The target is a Pfpi family intracellular protease.

Target sequence: MSKKILMLVGDYAEDYETMVPFQALQMIGHQVDAVCPDKAAGDYVMTAIHDFDGAQTYSEKPGHRFTLNADFAAVKAENYDALVIPGGRAPEYLRLNEEVIKLVQAFDAARKPIAAVCHGPQLLAAAGILQGRTCSAYPACARKCV

Starting binder: GYSSKKAMFASMATFLRFLIQLLDDDDDDSEKNRKRKKVAKKALKKVLKAAENNDEDFAKNFYYYLFKELFKAYN

A model of the two together, with the target as the first chain:
Amino acid sequence: MSKKILMLVGDYAEDYETMVPFQALQMIGHQVDAVCPDKAAGDYVMTAIHDFDGAQTYSEKPGHRFTLNADFAAVKAENYDALVIPGGRAPEYLRLNEEVIKLVQAFDAARKPIAAVCHGPQLLAAAGILQGRTCSAYPACARKCV
Amino acid sequence: GYSSKKAMFASMATFLRFLIQLLDDDDDDSEKNRKRKKVAKKALKKVLKAAENNDEDFAKNFYYYLFKELFKAYN
Repeated sequence: MSKKILMLVGDYAEDYETMVPFQALQMIGHQVDAVCPDKAAGDYVMTAIHDFDGAQTYSEKPGHRFTLNADFAAVKAENYDALVIPGGRAPEYLRLNEEVIKLVQAFDAARKPIAAVCHGPQLLAAAGILQGRTCSAYPACARKCV
Repeated sequence: GYSSKKAMFASMATFLRFLIQLLDDDDDDSEKNRKRKKVAKKALKKVLKAAENNDEDFAKNFYYYLFKELFKAYN
């Protein structure tokens, strides 16, 4: 059955973690709406490619212009079945936005699947979903956040 | 954004668990839906085993494998 999936991105979201879920979920018949705060359909974010070339942390290179297909201002969690949060640097920005926090909290309260890939858990932590308790739903988004 | 190869494998596993949850949330016991779940679960087992073994060759080919298997299961 086709699902409606929200993808929450921002500048320097990780390129593979954006493109792979976006393409794979649509290929198998789901609707994926990609949004970014303060942006509308037709706007874009710049993705980032993160590489580890023997270093203790990643290097960051420009990825692609990723075109948004929906308006963040029109998003309501009740209209979606699940949430995807790519990693990279975008979660650093997104976690500071109060409307983003409320949105993530709404998906969690409704017990809808949330996939927070790589550094995406920074946003879940800012939303209070990972704080204060250990639970099987939260480690790297295993059950619930996955 | 990978801090290590373990983070990369965890990201792959996270996406596959998400896909399995979407399939589990379907109220659909059809043979097609069971096959789709089997494909996703098999891919997850491969990722978890590769993570245990730090299997770099698996990582290079995983997305090609995943897209190929999903395409077959949904088409």

All structures and binding effects here are computed rather than measured, so they may be mistaken.

In this binder, L70F is predicted to reduce binding sharply. In the starting design, our reference, L70 sits on the binder's third helix and rests against target M27 and I28. With phenylalanine there, the binder has no reliable placement on the target. Both side chains are hydrophobic, so the trouble may be shape: a broad, rigid ring need not fit where a branched leucine does.

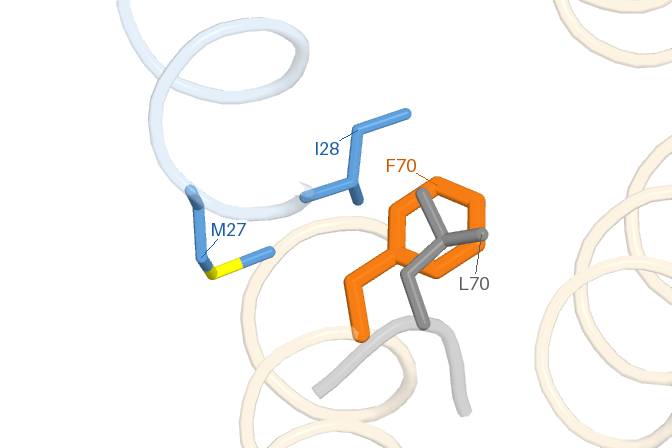
L70F beside target M27 and I28, with the old side chain in gray, the new one in orange and target residues in blue. Here and below, any dashes link polar atoms that lie close in one sampled model; the text follows the consensus of the predictions, so the two can differ.

The Q21W/L22W mutant should bind the target far less avidly than the reference, according to the prediction. On the binder's first helix, Q21 lies against target P113, while L22 grazes a mostly nonpolar patch including target I5, L25 and A82. The candidate yields no trustworthy complex. Adjacent tryptophans may be too bulky here, though their effects cannot be separated.

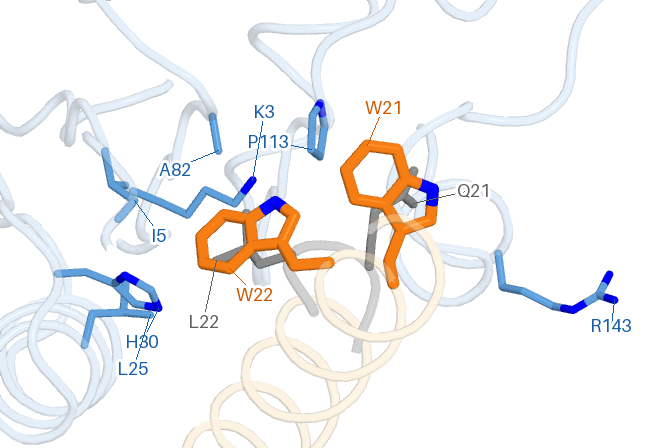
Q21W and L22W with target K3, I5, L25, H30, A82 and P113.

The model suggests that F18Y with Y63R leaves affinity for the target much lower than before. Binder F18, on the first helix, nestles among target I5, L25, A82, V84, P113 and A115, and binder Y63, on the third, covers target V20. After the substitutions, no binding arrangement is convincing. Bringing a hydroxyl into a greasy pocket could be costly, as could replacing an aromatic contact with a charged group.

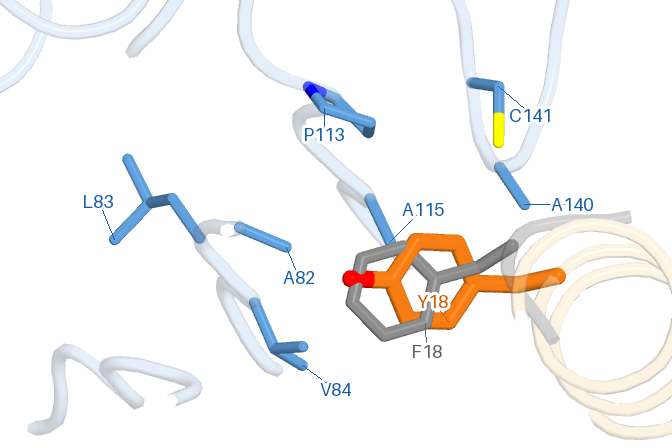
F18Y among target A82, L83, V84, P113 and A115.

In this binder, Q21L makes little difference to predicted binding. The leucine keeps glutamine's contact with target P113 and also reaches A142. Elsewhere, binder S11 picks up target E17, while binder F67 loses target V20. Position 21 seems to accept a moderately sized nonpolar side chain without profiting from it, and the starting design remains the reference.

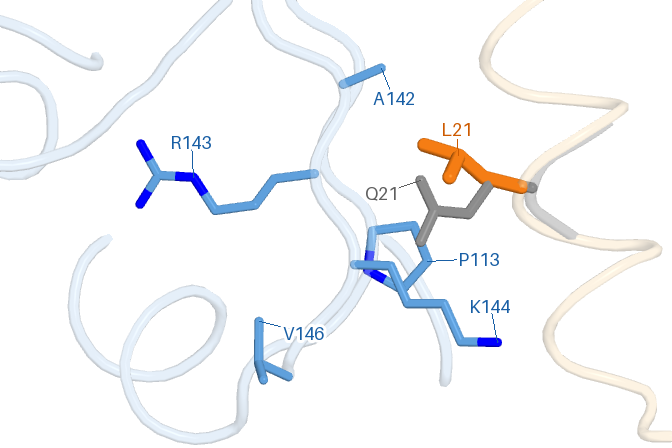
Q21L near target P113, A142, R143, K144 and V146.

The A40L mutant is expected to bind the target more avidly than the reference. Position 40 lies on the binder's second helix, where neither alanine nor leucine makes lasting contact with the target, so direct contacts do not explain the gain. The binder does shift on the target, perhaps because the larger side chain adjusts how its own helices fit together. A40L is carried forward in the new reference.

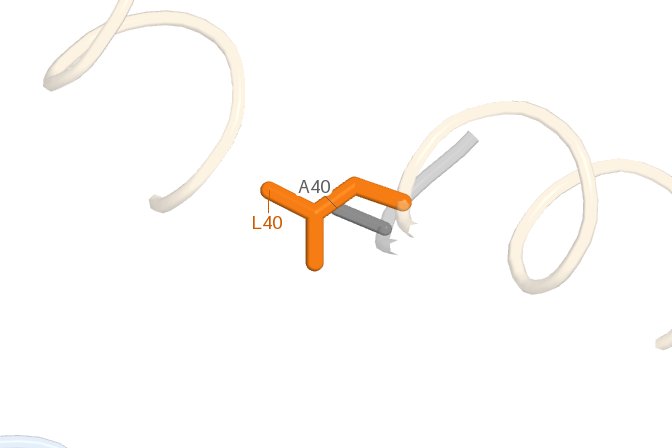
A40L, with no target residue close enough to draw.

The model suggests that S3P with D25E leaves affinity about where it was. In the binder's opening loop, S3 has no stable partner, whereas proline meets target H50, Y58 and Y138. On the first helix, D25 only brushes target K3 and P113, and the longer glutamate settles against P113. The binder moves, its G1 and Y2 forming backbone hydrogen bonds to target D51 and H50 as its S4 leaves target F52. These new contacts bring no clear benefit, and neither substitution is kept.

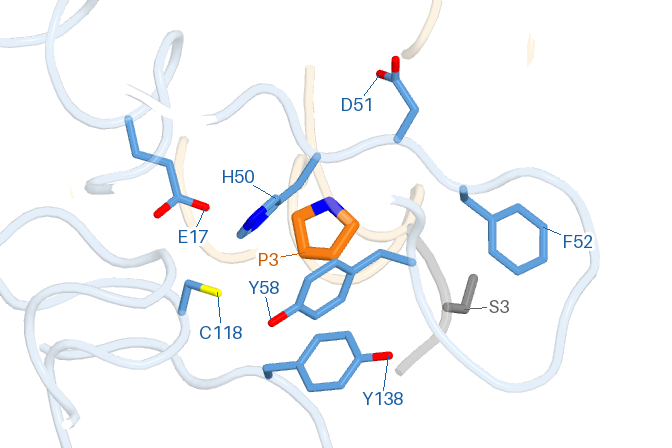
S3P near target H50, D51, F52, Y58 and Y138, with the old binder superimposed on the new pose.

In this binder, Q21F with L22Q is predicted to weaken binding greatly. The reference has Q21 against target P113 and L22 at the edge of the patch around target I5 and L25, but the candidate cannot be placed with any certainty. An aromatic ring may be too large at 21, where leucine is tolerated, or a polar amide at 22 may suit its nonpolar surroundings poorly.

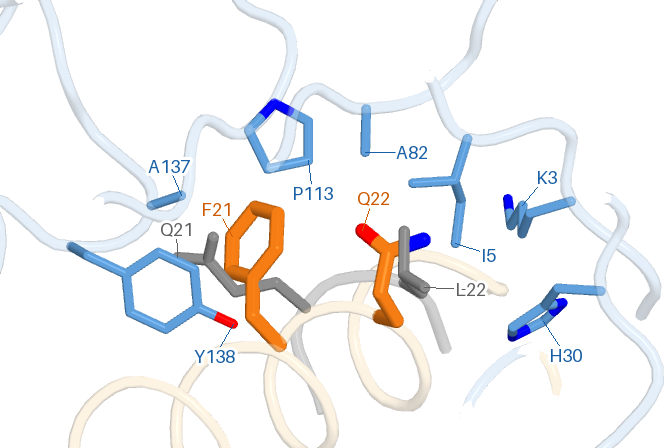
Q21F and L22Q with target K3, I5, H30, A82 and P113.

The S4G mutant is expected to bind about as well as the reference does. Binder S4, at the start of the first helix, leans on target F52. Glycine, having no side chain, only skims that ring, and the binder repositions. The serine contact appears to be worth little, and the reference stays.

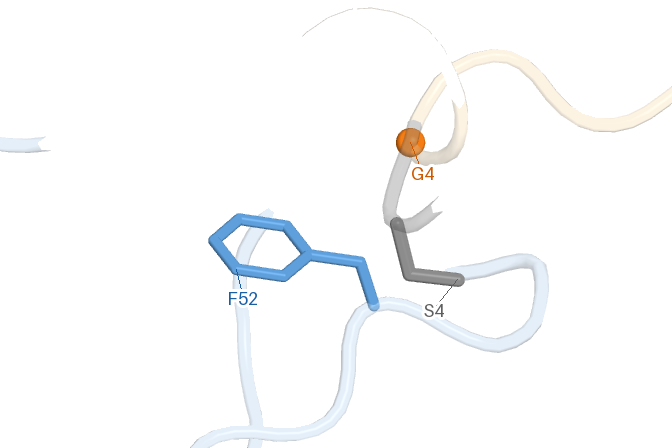
S4G beside target F52.

The model suggests that N61S leaves affinity essentially unchanged. Although position 61 belongs to the binder's third helix, neither asparagine nor serine engages the target consistently. Exchanging small polar residues off the contact surface plausibly disturbs little, and the substitution is not adopted.

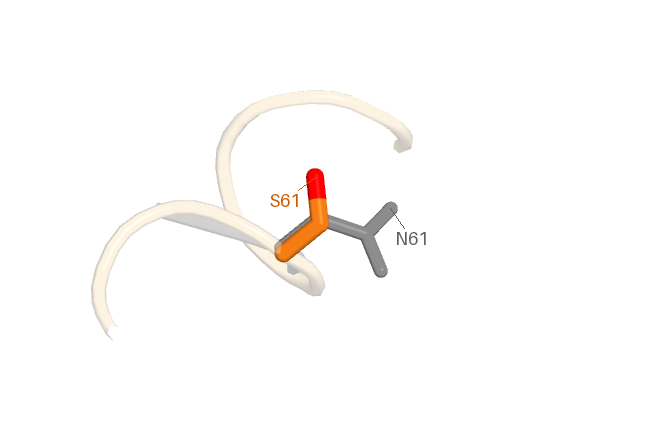
N61S, with no target residue near enough to show.

In this binder, S4W with F67S reduces predicted binding. Tryptophan at 4 still meets target F52, and binder A7 gains target Y138 as the complex rearranges. On the third helix, however, F67 spans target V20, Q23, A24 and M27, and serine holds on to none of them. Losing that broad hydrophobic cover is the likelier cause, although neither substitution is tested alone.

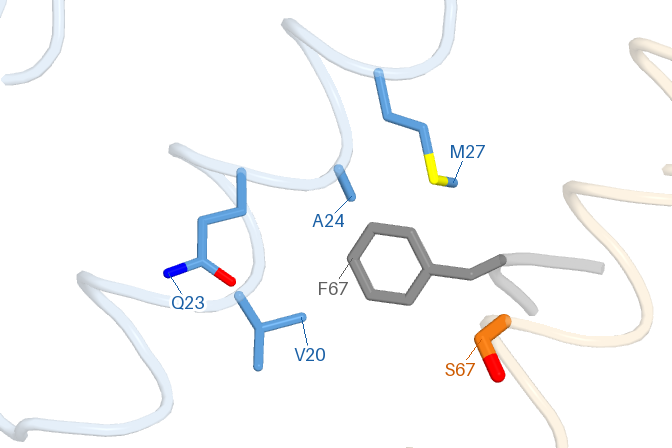
F67S opposite target V20, Q23, A24 and M27.

The K6Y/D25P mutant should, by the prediction, bind much as the reference does. Both positions are on the binder's first helix. Neither lysine nor tyrosine at 6 has a steady partner on the target, and proline at 25 gives up aspartate's faint contact with target K3 and P113. The binder shifts, and its F18 reaches target L83. Proline usually disrupts helices but may be tolerated this near the end of one. The reference is unchanged.

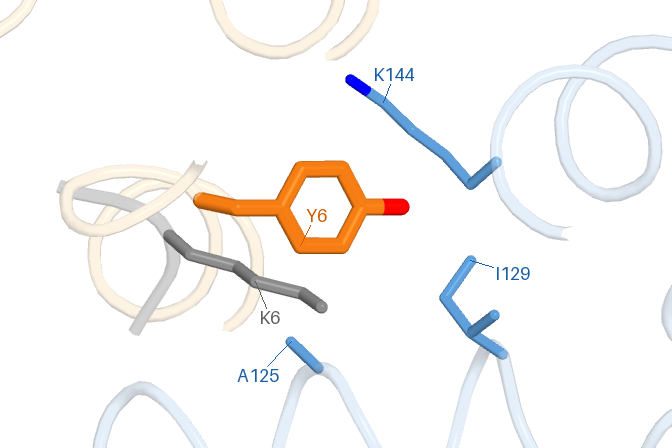
K6Y with target A125, I129 and K144, the old binder overlaid on the new pose.

The model suggests that F71I with Y74Q leaves affinity far lower than before. Toward the end of the binder's third helix, F71 only grazes target M27 in the reference, while Y74 lies against target I28. The candidate has no dependable bound structure to inspect. Removing the tyrosine ring from I28 is a plausible cause, but the paired change cannot establish it.

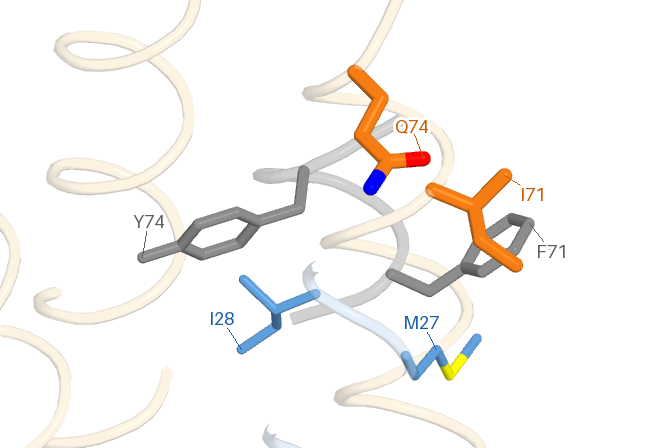
F71I and Y74Q beside target M27 and I28.

In this binder, L66F with F71S is predicted to boost binding. On the third helix, L66 hardly reaches target V20, whereas phenylalanine sits against both V20 and A24. Serine at 71 has the same marginal contact with target M27 as the ring it replaces. Binder M12, L22 and L70 also gain contacts with target V20, I5 and A24, respectively, while binder F67 loses target Q23. The new ring may fill spare room along the target helix, though either substitution could contribute. Both join A40L in the reference.

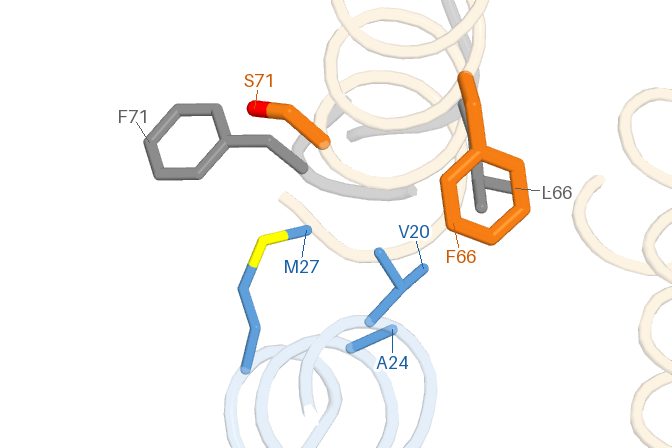
L66F and F71S with target V20, A24 and M27.

The T14M/F18L mutant is expected to bind far less avidly than this new reference. On the binder's first helix, T14 touches target A115 and V117 and hydrogen bonds to both the backbone and side chain of target S136. Methionine keeps the nonpolar contacts but has no hydroxyl for those bonds. Leucine at 18 retains only target A115 from the pocket that phenylalanine fills. The binder shifts, and its S11, F67 and L70 lose contacts too. Both the missing bonds and the underfilled pocket could matter.

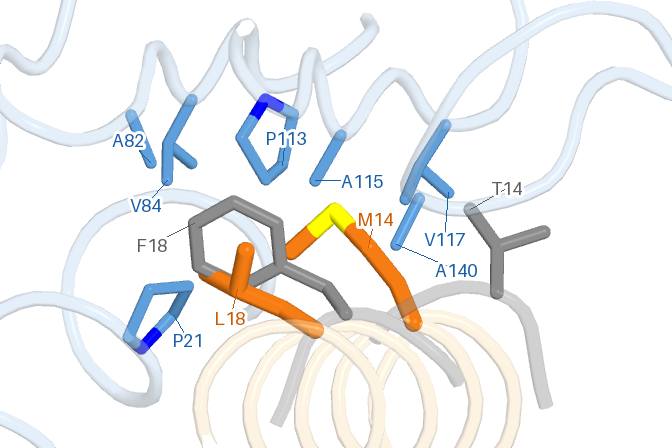
T14M and F18L among target P21, A82, V84, P113, A115 and V117.

The model suggests that S4G, now made in the updated reference, leaves affinity roughly where it was. The contact between position 4 and target F52 again fades, and binder F66 also slips off target V20. The serine side chain looks dispensable in both backgrounds, but removing it offers no advantage, so it stays.

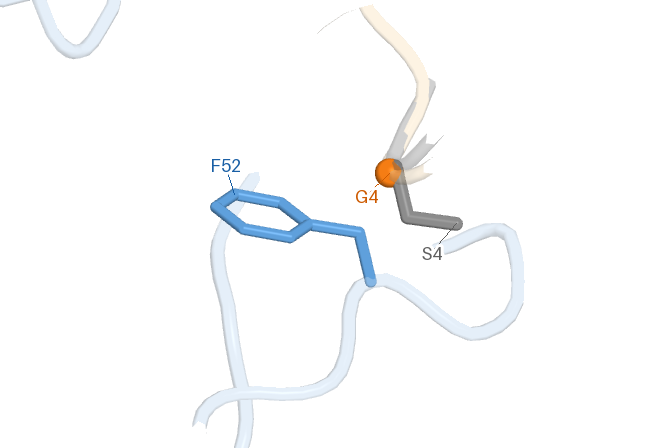
S4G next to target F52.

In this binder, S4G with M8Q lowers predicted binding. Glycine again makes only slight contact with target F52, and neither methionine nor glutamine at 8, on the first helix, holds on to the target. Binder M12, one turn along, loses target V20. Since S4G alone is about neutral in this reference, the decline points to M8Q, at least in this pairing. Methionine may support the interface indirectly, through packing within the binder.

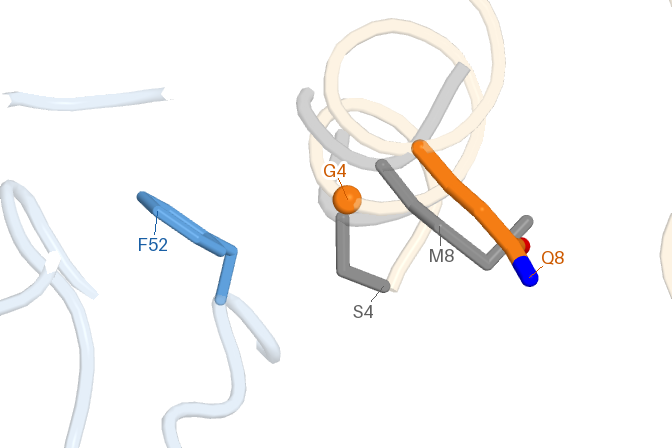
S4G and M8Q with target F52.

The F15R mutant is predicted to bind much less avidly than the reference. From the binder's first helix, F15 presses against target P21, A24 and L25, a nonpolar surface with little to offer a charge. Arginine merely brushes target E17, V20 and P21, forming no salt bridge with the glutamate. As the binder moves, its M12 and L22 lose target V20 and I5, and the salt bridge from its D26 to target K3 gives way to simple contact. This site appears to need a hydrophobic side chain.

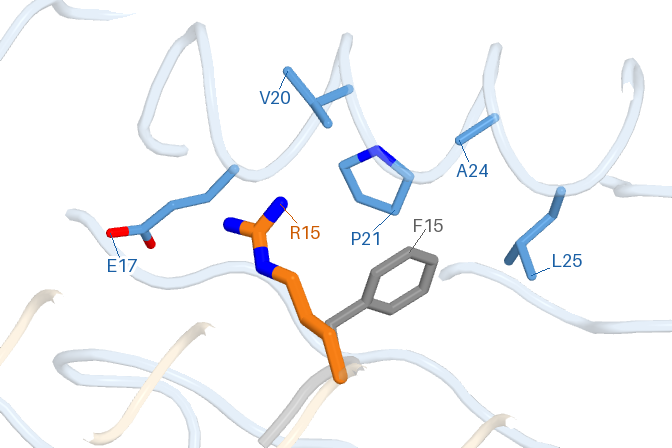
F15R facing target E17, V20, P21, A24 and L25.

The model suggests that S3P with K60E leaves affinity lower than before. Proline in the binder's opening loop rests on target F52, which serine scarcely reaches. Position 60, on the third helix, has no persistent target contact with either charge. Binder M12 and L22 nevertheless lose their hold on target V20 and I5. Contacts at the substituted sites do not explain the decline, and the earlier neutral candidate containing S3P differs too much to pin it on K60E.

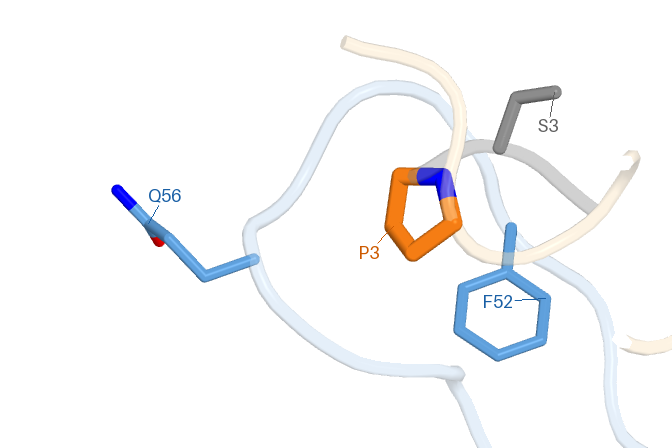
S3P near target F52 and Q56.

In this binder, F18L with F67L is expected to reduce binding severely. Leucine at 18 again keeps only target A115, giving up L25, A82, V84, P113 and I114. Binder F67 covers target V20, A24 and M27, while its replacement just skims M27. Both sites remain hydrophobic, which suggests that at least one also needs the reach and flat face of a ring.

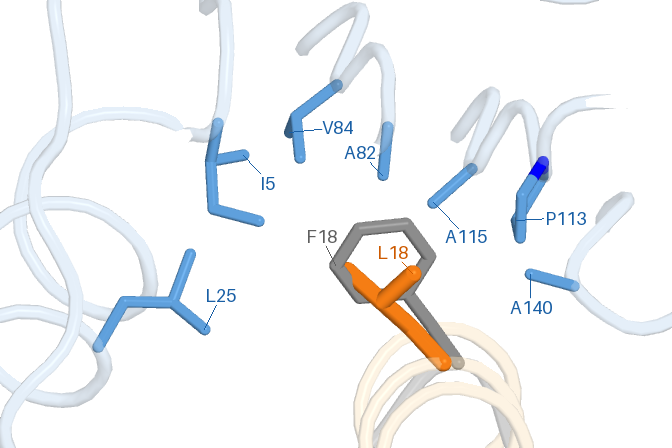
F18L among target I5, L25, A82, V84, P113 and A115.

The best design overall carries A40L, L66F and F71S. It is predicted to bind far better than the starting binder, and its interface is modelled with confidence.

Final binder: GYSSKKAMFASMATFLRFLIQLLDDDDDDSEKNRKRKKVLKKALKKVLKAAENNDEDFAKNFYYYFFKELSKAYN

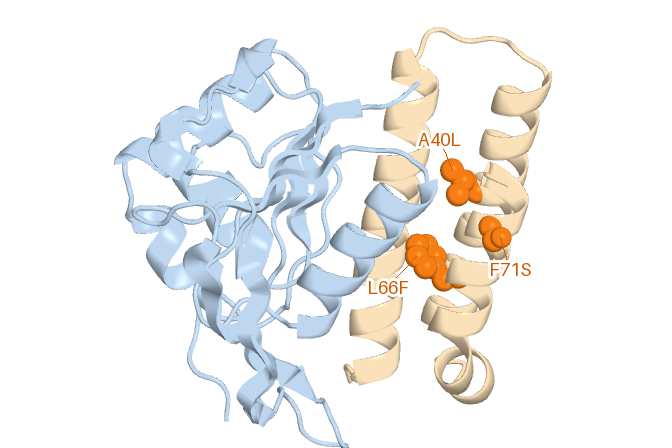
The whole final complex, with the target in pale blue, the binder in pale orange and side chains that differ from the start as orange spheres.

The predictions favor a binder that lays two helices across this target's hydrophobic surface. On the first helix, they favor phenylalanine at 15 against target P21, A24 and L25, and at 18 in the pocket lined by target L25, A82, V84 and P113 through A115. A single substitution supports the case for F15, while the case for F18 rests on paired changes, all far worse. Binder M12 and L22 extend the nonpolar face, and position 21 accepts glutamine or leucine. The modelled polar anchors are binder T14, hydrogen bonded to target S136, and binder D26, which pairs with target K3 and the backbone of M1.

On the third helix, the favored arrangement puts aromatic rings at 63, 66 and 67 along the target helix around V20 and A24, leucine at 70 against target A24, M27 and I28, and tyrosine at 74 on I28. Position 71 can be small and polar, at least alongside F66. Away from the interface, leucine at binder position 40 is favored and methionine at 8 seems worth keeping, whereas extra contacts from the opening loop bring no predicted gain.

The predictions argue against a charge at binder position 15, a ring at 70, and paired changes that put an aromatic at 21 while replacing L22. They also disfavor every candidate that shrinks F18 or F67 or makes either more polar. What they reward is a hydrophobic face with each side chain sized to its site.